# A nanobody against an acidic face of a DUF4825 protein

A lone tyrosine sits among aspartates and glutamates at this site on the target, a DUF4825 domain-containing protein from Bacillaceae. All structures and binding outcomes here are a computer model's predictions, not measurements.

Target sequence: MLILTLMVLLTGCAANPEKEADITSIEDVSVNTLKENSGTYVGDNSKVQAILQELPGGETIKEIDLSGEMVRVTYGYEKEGKLSESDLNEYWFDGTNVNRKNFYYNAIYLTLLVPNAKEYHFTVDESMVSVSRDKMVAGLSKEFSDFPKGDEIWDRKTVSTFIEEHEGKLTEMATKYQTFFE

Starting nanobody: QVQLQESGGGLVQAGGSLRLSCTTSGFSLTKGAISWFRQAPGEEREFVGAIRLARDTTDYADSVKGRFTISRDNAKNTFYLQMNSLKTEDTAVYYCAKVRFGSGARRLERVKYWGQGTQVTVSS

The two are predicted to dock like this:
């Protein structure tokens, strides 16, 4: 009776049990894992998907479209997924513009890791950022005299070293995206 | 079964030290944060410090920076709040908490699970 009562009580207390999975924040990202994806071609669907899944909000991806050498990502709630709609809304729309901070963080790392991608398009609900690679390179080159130029962006050791040396500043540029990219 | 159990509270003289423990079970320790909050009588619960679980990065309220240190023992699923140079204004009930997202480590409304709290009293 106690076990049955406790299970009914627990089910009753969680009458709308939310799906439980963590969503990666900028503060959670492991650049040690990310940097190993340098030199990725935008046409490599499996590698680009792996990069996006390690980036902030990656657990909430609904759709990726890489056609035309663009990286187009739609984030959101899926009924069949592991995450509740309330969790997604609390994550993406937290009152601090985490959605745009994430989008620029993701654009920074796609610029470093996927050098032949030409544009980045990110959408969650009504929030959208569209930014060219050229815009991202301009902002990054202004801040970093050692930003990899020309064919250096394809050299995995050069890019890996750049990311290791500049992780903190790269994060700052994403959180202050209006200053650096707008 | 989800548990956060604080221990190590008590009475200590100003200038002294105390270490609180938070033993956890029943939830993932891979993302989000373990945060410490405190509540003095008649006050709102306030952020003290946190460890973000993905990379073990720590964050502290300005009022405790340099005096308090958070650490973890992965083998025991236990988190510690080392409190040094204690002041009478540190007197409070201290709570450990699991916060849902690393970005929410400072925010009460992001707490998913609360501990029961442990009293710390700093006498002059």
């Amino acid at each position: 009776m106690l076990i049955l009562t406790l299970m009914v009580l627990l089910t009753g207390c969680a009458a709308n049990p939310e799906k439980e999975a963590d969503i990666t924040s900028i503060e959670d990202v492991s650049v040690n894992t990310l940097k190993e994806n340098s030199g990725t071609y935008v046409g490599d669907n499996s590698k680009v998907q792996a990069i996006l899944q390690e980036l902030p909000g990656g657990e909430t991806i609904k759709e990726i479209d890489l056609s035309g050498e663009m990286v187009r990502v739609t984030y959101g709630y899926e009924k069949e997924g592991k995450l509740s709609e309330s969790d997604l809304n609390e994550y993406w729309f937290d009152g601090t513009n985490v959605n745009r901070k994430n989008f620029y963080y993701n654009a920074i790392y796609l610029t470093l890791l996927v050098p032949n991608a030409k544009e980045y398009h990110f959408t969650v609900d009504e929030s959208m950022v569209s930014v060219s690679r050229d815009k991202m390179v301009a902002g990054l080159s202004k801040e970093f005299s050692d930003f990899p130029k020309g064919d250096e962006i394809w050299d995995r050791k050069t890019v890996s070293t750049f990311i290791e040396e500049h992780e903190g500043k790269l994060t700052e540029m994403a959180t202050k995206y209006q200053t650096f990219f707008e | 079964q989800v548990q956060l159990q604080e221990s190590g509270g008590g009475l200590v003289q100003a200038g002294g030290s105390l270490r609180l423990s938070c033993t956890t079970s029943g939830f993932s320790l891979t993302k989000g944060a373990i945060s410490w909050f405190r509540q003095a009588p008649g006050e709102e619960r306030e952020f003290v410090g946190a460890i973000r679980l993905a990379r073990d990065t720590t964050d502290y309220a300005d009022s405790v920076k340099g005096r308090f240190t958070i650490s973890r023992d992965n083998a025991k699923n236990t988190f510690y709040l080392q409190m040094n140079s204690l002041k009478t204004e540190d007197t409070a009930v201290y709570y450990c908490a699991k916060v849902r997202f690393g970005s929410g480590a400072r925010r009460l409304e992001r707490v998913k699970y609360w501990g029961q709290g442990t009293q710390v009293t700093v006498s002059s």

Numbering is sequential along each chain, not by antibody convention. Initially, the nanobody's Phe101, in its third binding loop (CDR3), rests against target Tyr91, Ile23 and Glu90, while lysines and arginines pair with surrounding acids. Each design modifies the parent sequence, the best so far.

## Ser103 to Thr, Lys112 to Ser

Changing Ser103 to Thr and Lys112 to Ser is predicted to destabilize the complex. In the parent sequence, which is retained, Ser103's backbone hydrogen-bonds to target Ser25 and Lys112 forms a salt bridge with target Glu20. The variant cannot be placed reliably, so blaming the lost charge is conjecture.

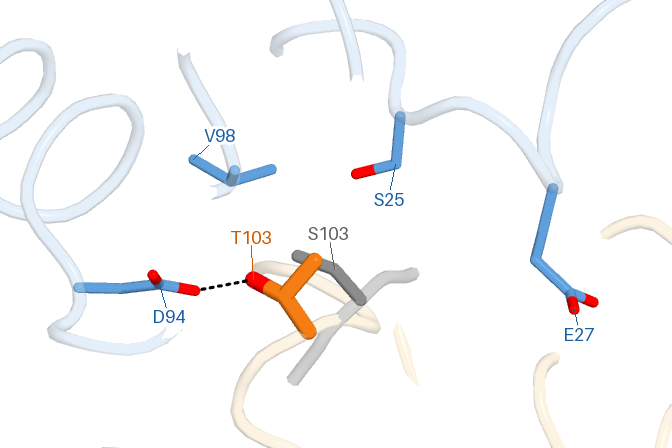
Ser103 to Thr near target Ser25 and Glu27, with the old side chain gray, the new orange and target residues blue. The close-ups each come from a single predicted structure, whose polar contacts are dashed; the discussion ignores those that don't recur across predictions.

## Leu108 to Val, Arg110 to Phe

Leu108 to Val with Arg110 to Phe leaves predicted binding about the same, and neither is kept. Position 108 makes no lasting contact either way. Phe110 lies against target Glu90 and Asp94 but lacks arginine's hydrogen bond to the Glu90 backbone. New bonds from binder Gly102 and Ser103 to target Ser25 may compensate.

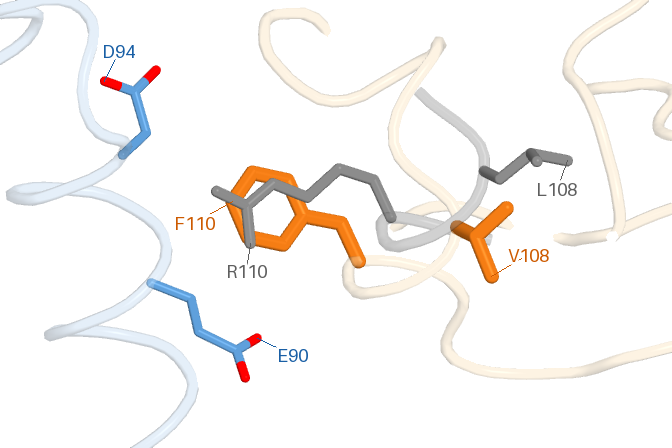
Arg110 to Phe and Leu108 to Val, with target Glu90 and Asp94.

## Asp56 to Gly, Lys112 to Arg

With Asp56 to Gly and Lys112 to Arg, the design is expected to be a stronger binder and becomes the parent sequence. Position 56, in CDR2, has no steady partner, and Arg112 loses the salt bridge to target Glu20. Elsewhere, binder Lys31 gains contact with target Asp28, and Gly102's backbone bonds to target Ser25. Removing a negative charge may suit this acidic surface, but neither change is isolated.

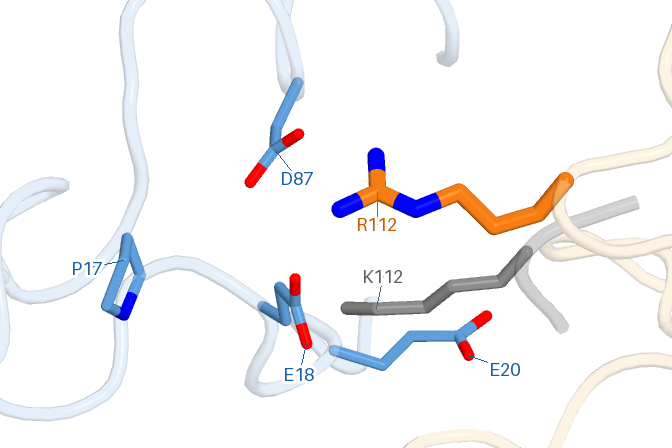
Lys112 to Arg near target Pro17, Glu18 and Glu20.

## Phe27 to Tyr, Ser103 to Thr, Tyr113 to Val

A weaker binder is expected from Phe27 to Tyr, Ser103 to Thr and Tyr113 to Val, so all are dropped. Both original aromatics only graze the target. The nanobody shifts, losing backbone hydrogen bonds from position 103 to target Glu27 and from Gly102 to target Ser25. Threonine's branch may disturb this loop, though both designs containing it carry other changes.

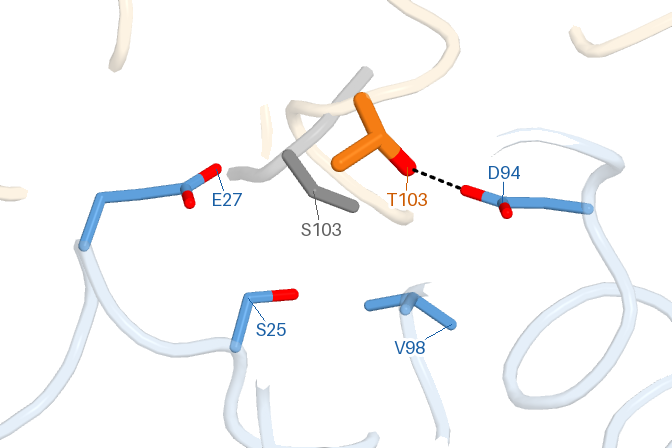
Ser103 to Thr beside target Ser25, Glu27 and Asp94.

## Ala54 to Ser, Arg55 to Lys, Gly102 to Ser

Together, Ala54 to Ser, Arg55 to Lys and Gly102 to Ser are predicted to stabilize the complex, and they carry forward. All converge on target Asp28: both serines hydrogen-bond to it, and Lys55 lies against it. Lys55 also bonds to the target's Val29 backbone while preserving the salt bridge with Glu167. Small hydroxyl donors plausibly suit the aspartate, but the gain belongs to the trio.

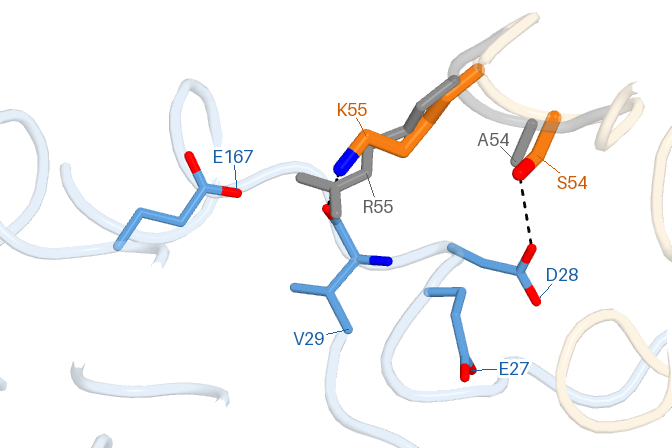
Arg55 to Lys and Ala54 to Ser near target Asp28, Val29 and Glu167.

## Phe101 to Leu, Arg107 to Ser, Arg110 to Phe

Phe101 to Leu, Arg107 to Ser and Arg110 to Phe are predicted to destabilize the complex greatly and are discarded. No trustworthy pose emerges. Likely costs include losing the ring against target Ile23 and Tyr91, and Arg107's hold on both the carboxylate and backbone of target Asp94.

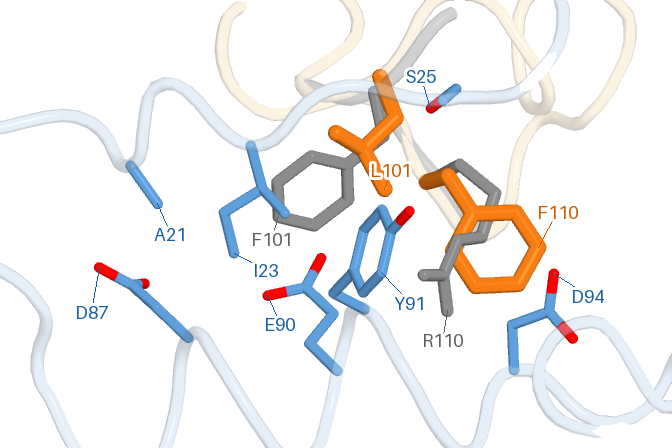
Phe101 to Leu and Arg110 to Phe, overlaid on the earlier pose near target Ile23, Glu90 and Tyr91.

## Lys98 to Arg, Ser102 to Met, Arg112 to Lys

The design with Lys98 to Arg, Ser102 to Met and Arg112 to Lys is expected to be a much weaker binder, so the parent sequence stands. Positions 98 and 112 make little or no contact before or after. Methionine is the likeliest culprit, being bulkier than serine and unable to replace its hydrogen bond to target Asp28.

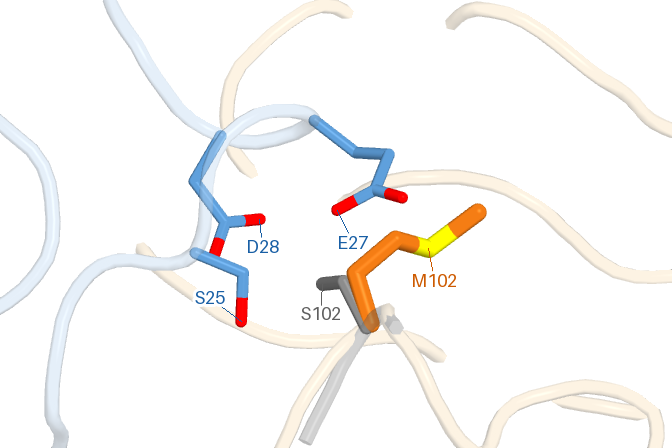
Ser102 to Met beside target Ser25, Glu27 and Asp28.

## Lys55 to Gly, Ser102 to Gly, Arg110 to Phe

Marked destabilization is predicted for Lys55 to Gly, Ser102 to Gly and Arg110 to Phe, and none is adopted. The binding geometry is uncertain, but glycines cannot supply Lys55's salt bridge to target Glu167 or Ser102's hydroxyl for target Asp28.

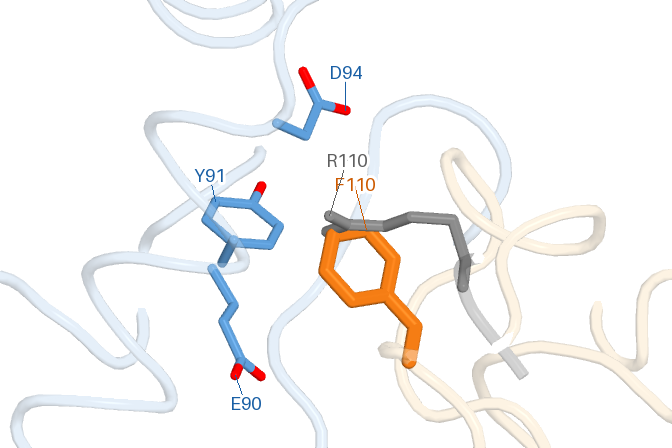
Arg110 to Phe near target Glu90, Tyr91 and Asp94.

## Ser102 to Gly, Ser103 to Gly, Arg110 to Phe

Combining Ser102 to Gly, Ser103 to Gly and Arg110 to Phe is expected to give a far weaker binder, which is set aside. It has no dependable pose. The side chains that bond to target Asp28 and the Glu90 backbone are gone, and consecutive glycines may make CDR3 too flexible.

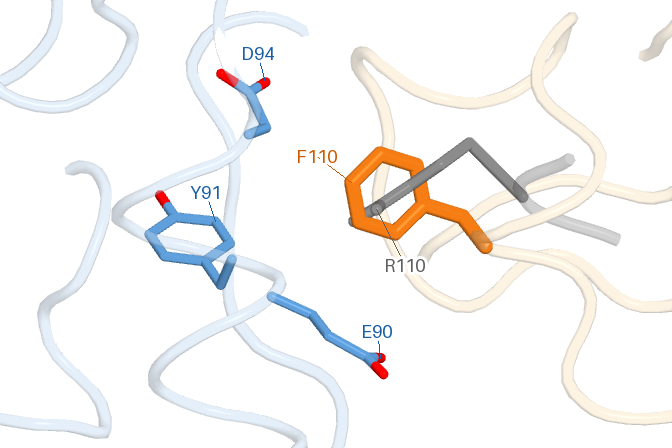
Arg110 to Phe with target Glu90, Tyr91 and Asp94.

## Gly26 to Ala, Arg52 to His, Arg107 to His

Gly26 to Ala, Arg52 to His and Arg107 to His are predicted to destabilize the complex severely and go no further. In the parent sequence, Gly26 is peripheral, Arg52 lies against target Glu27, and Arg107 pairs with target Asp94. The variant's placement is unresolved, but histidine, shorter and mostly neutral, probably cannot maintain that pairing.

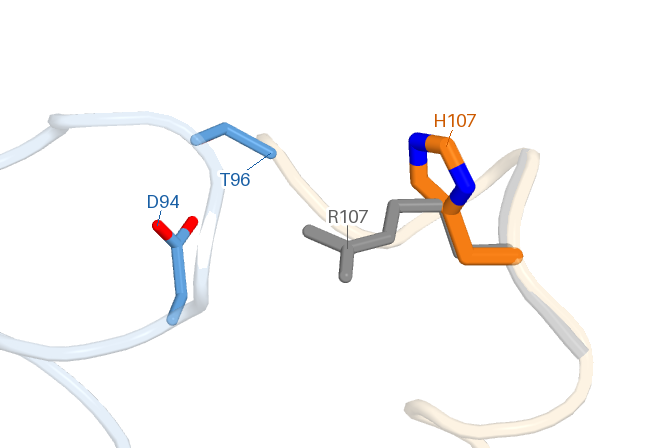
Arg107 to His, overlaid on the earlier pose near target Asp94 and Thr96.

## Ser28 to Lys, Arg52 to His

Ser28 to Lys plus Arg52 to His is expected to make a much weaker binder, and neither is kept. Neither new residue holds the target steadily. The nanobody moves, losing position 52's contact with target Glu27 and Ser54's bond to target Asp28. Both histidine designs suggest that packing at 52 matters, without isolating it.

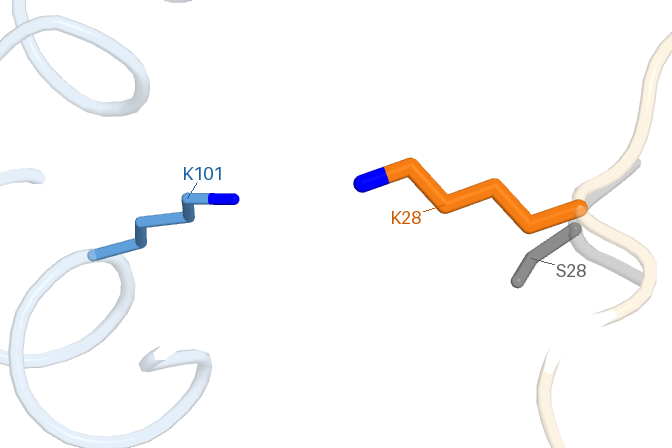
Ser28 to Lys near target Lys101, with the old binder overlaid on the new pose.

## Phe27 to Arg, Arg100 to Tyr, Arg110 to His

A far less stable complex is predicted for Phe27 to Arg, Arg100 to Tyr and Arg110 to His, leaving the parent sequence unchanged. In a shifted pose, binder Arg27, Lys98 and Arg112 gain salt bridges. However, Tyr100 forfeits those to target Asp87 and Glu90, Arg107 loses its bridge to target Asp94, and His110 lacks the bond to Glu90's backbone. Where charges pair seems to matter.

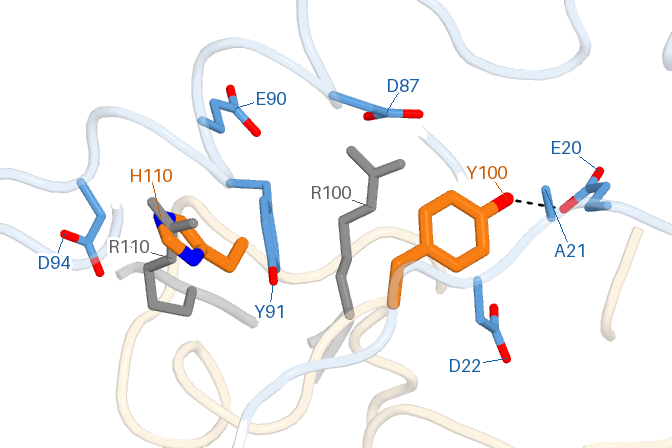
Arg100 to Tyr and Arg110 to His near target Glu20, Asp87 and Glu90.

## Gly26 to Glu, Thr30 to Leu, Arg100 to Tyr

With Gly26 to Glu, Thr30 to Leu and Arg100 to Tyr, the nanobody is expected to be a much weaker binder and is dropped. Although no reliable pose is available, leucine cannot reproduce Thr30's hydrogen bond to target Asp22, Arg100's charge disappears, and Glu26 may repel target Glu18.

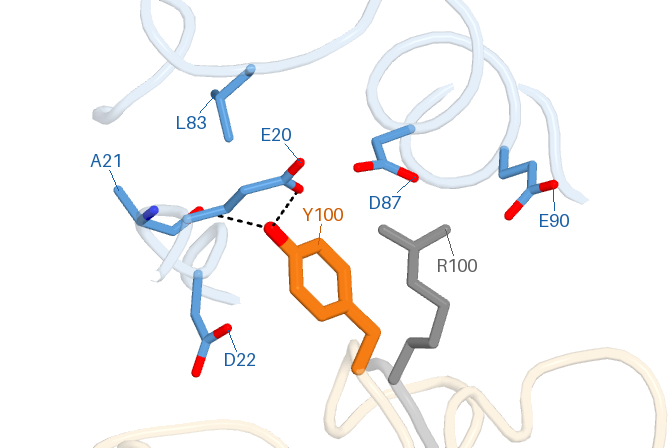
Arg100 to Tyr among target Glu20, Asp22, Asp87 and Glu90.

## Ser28 to Ile, Arg52 to Lys, Arg112 to Leu

Ser28 to Ile, Arg52 to Lys and Arg112 to Leu are predicted to destabilize the complex sharply and are rejected. Binder positions 28 and 112 remain marginal. Lys52 gains a salt bridge with target Glu27, but losses elsewhere may outweigh it: Lys55 leaves target Asp28, and Arg107's bridge to target Asp94 breaks.

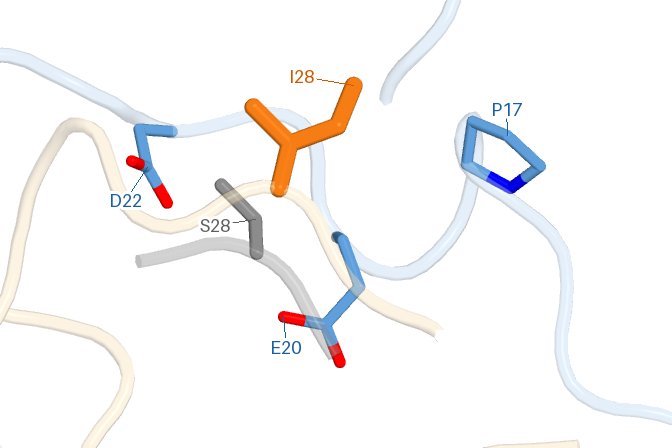
Ser28 to Ile near target Pro17, Glu20 and Asp22.

## Arg52 to Tyr, Ser54 to Ala, Leu108 to Glu

Arg52 to Tyr, Ser54 to Ala and Leu108 to Glu are expected to yield a stronger binder, which becomes the parent sequence. Tyr52 preserves packing against target Glu27, Ala54 touches target Asp28 without serine's hydrogen bond, and Glu108 has no steady partner. Binder Lys31 and Ser102 gain contacts with target Asp28 and Glu27, respectively, while Arg100 switches a salt bridge from target Glu90 to Glu20. The changed residues' own contacts do not explain the gain, which may reflect a closer overall fit.

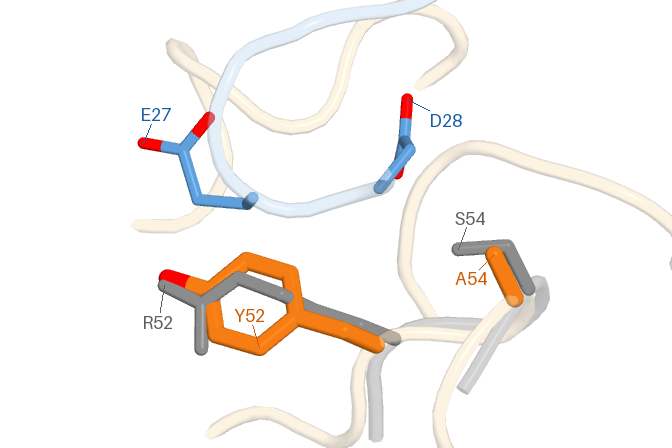
Ser54 to Ala and Arg52 to Tyr beside target Glu27 and Asp28.

## Lys55 to Thr, Arg100 to Leu, Arg110 to Phe

Lys55 to Thr, Arg100 to Leu and Arg110 to Phe are predicted to destabilize the complex greatly and are not retained. The model finds no convincing arrangement, plausibly because the partners for target Glu167, Glu20, Asp87 and the Glu90 backbone vanish together.

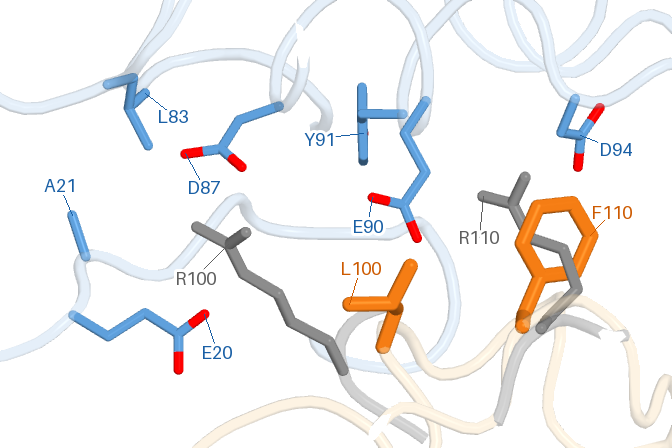
Arg100 to Leu and Arg110 to Phe, overlaid on the earlier pose near target Glu20, Asp87 and Glu90.

## What this target wants

The best design combines Arg52 to Tyr, Arg55 to Lys, Asp56 to Gly, Gly102 to Ser, Leu108 to Glu and Lys112 to Arg. It is expected to be a far stronger binder than the starting nanobody.

Final sequence: QVQLQESGGGLVQAGGSLRLSCTTSGFSLTKGAISWFRQAPGEEREFVGAIYLAKGTTDYADSVKGRFTISRDNAKNTFYLQMNSLKTEDTAVYYCAKVRFSSGARREERVRYWGQGTQVTVSS

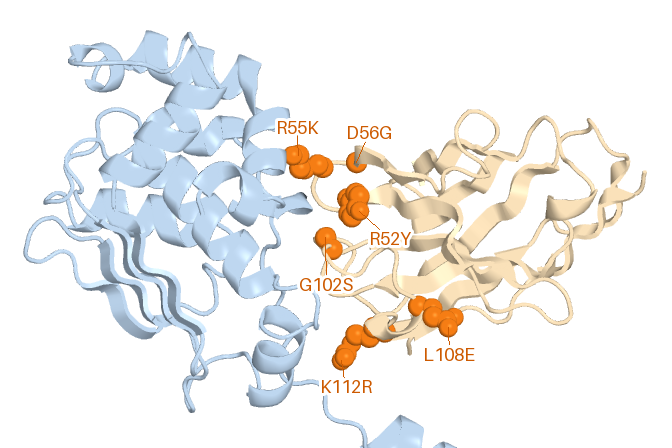
The final complex, with the target pale blue, the binder pale orange and side chains differing from the start as orange spheres.

The predictions favor well-placed positive side chains on the binder: Lys31 at target Glu59, Lys55 at Glu167, Arg100 at Glu20 and Asp87, and Arg107 at Asp94. They also favor an aromatic at 101 against target Tyr91, a small hydrogen-bond donor at 102 for target Asp28, and a residue at 52, such as tyrosine, that rests against target Glu27. Binder position 54 accommodates alanine or serine, and Phe110 appears tolerable in the starting background.

Changes to avoid, inferred from combinations, include stripping charge from binder positions 55, 100 or 107, and placing histidine at 52, methionine at 102 or threonine at 103. Even on this acidic surface, a new salt bridge does not guarantee stronger predicted binding when established contacts are lost.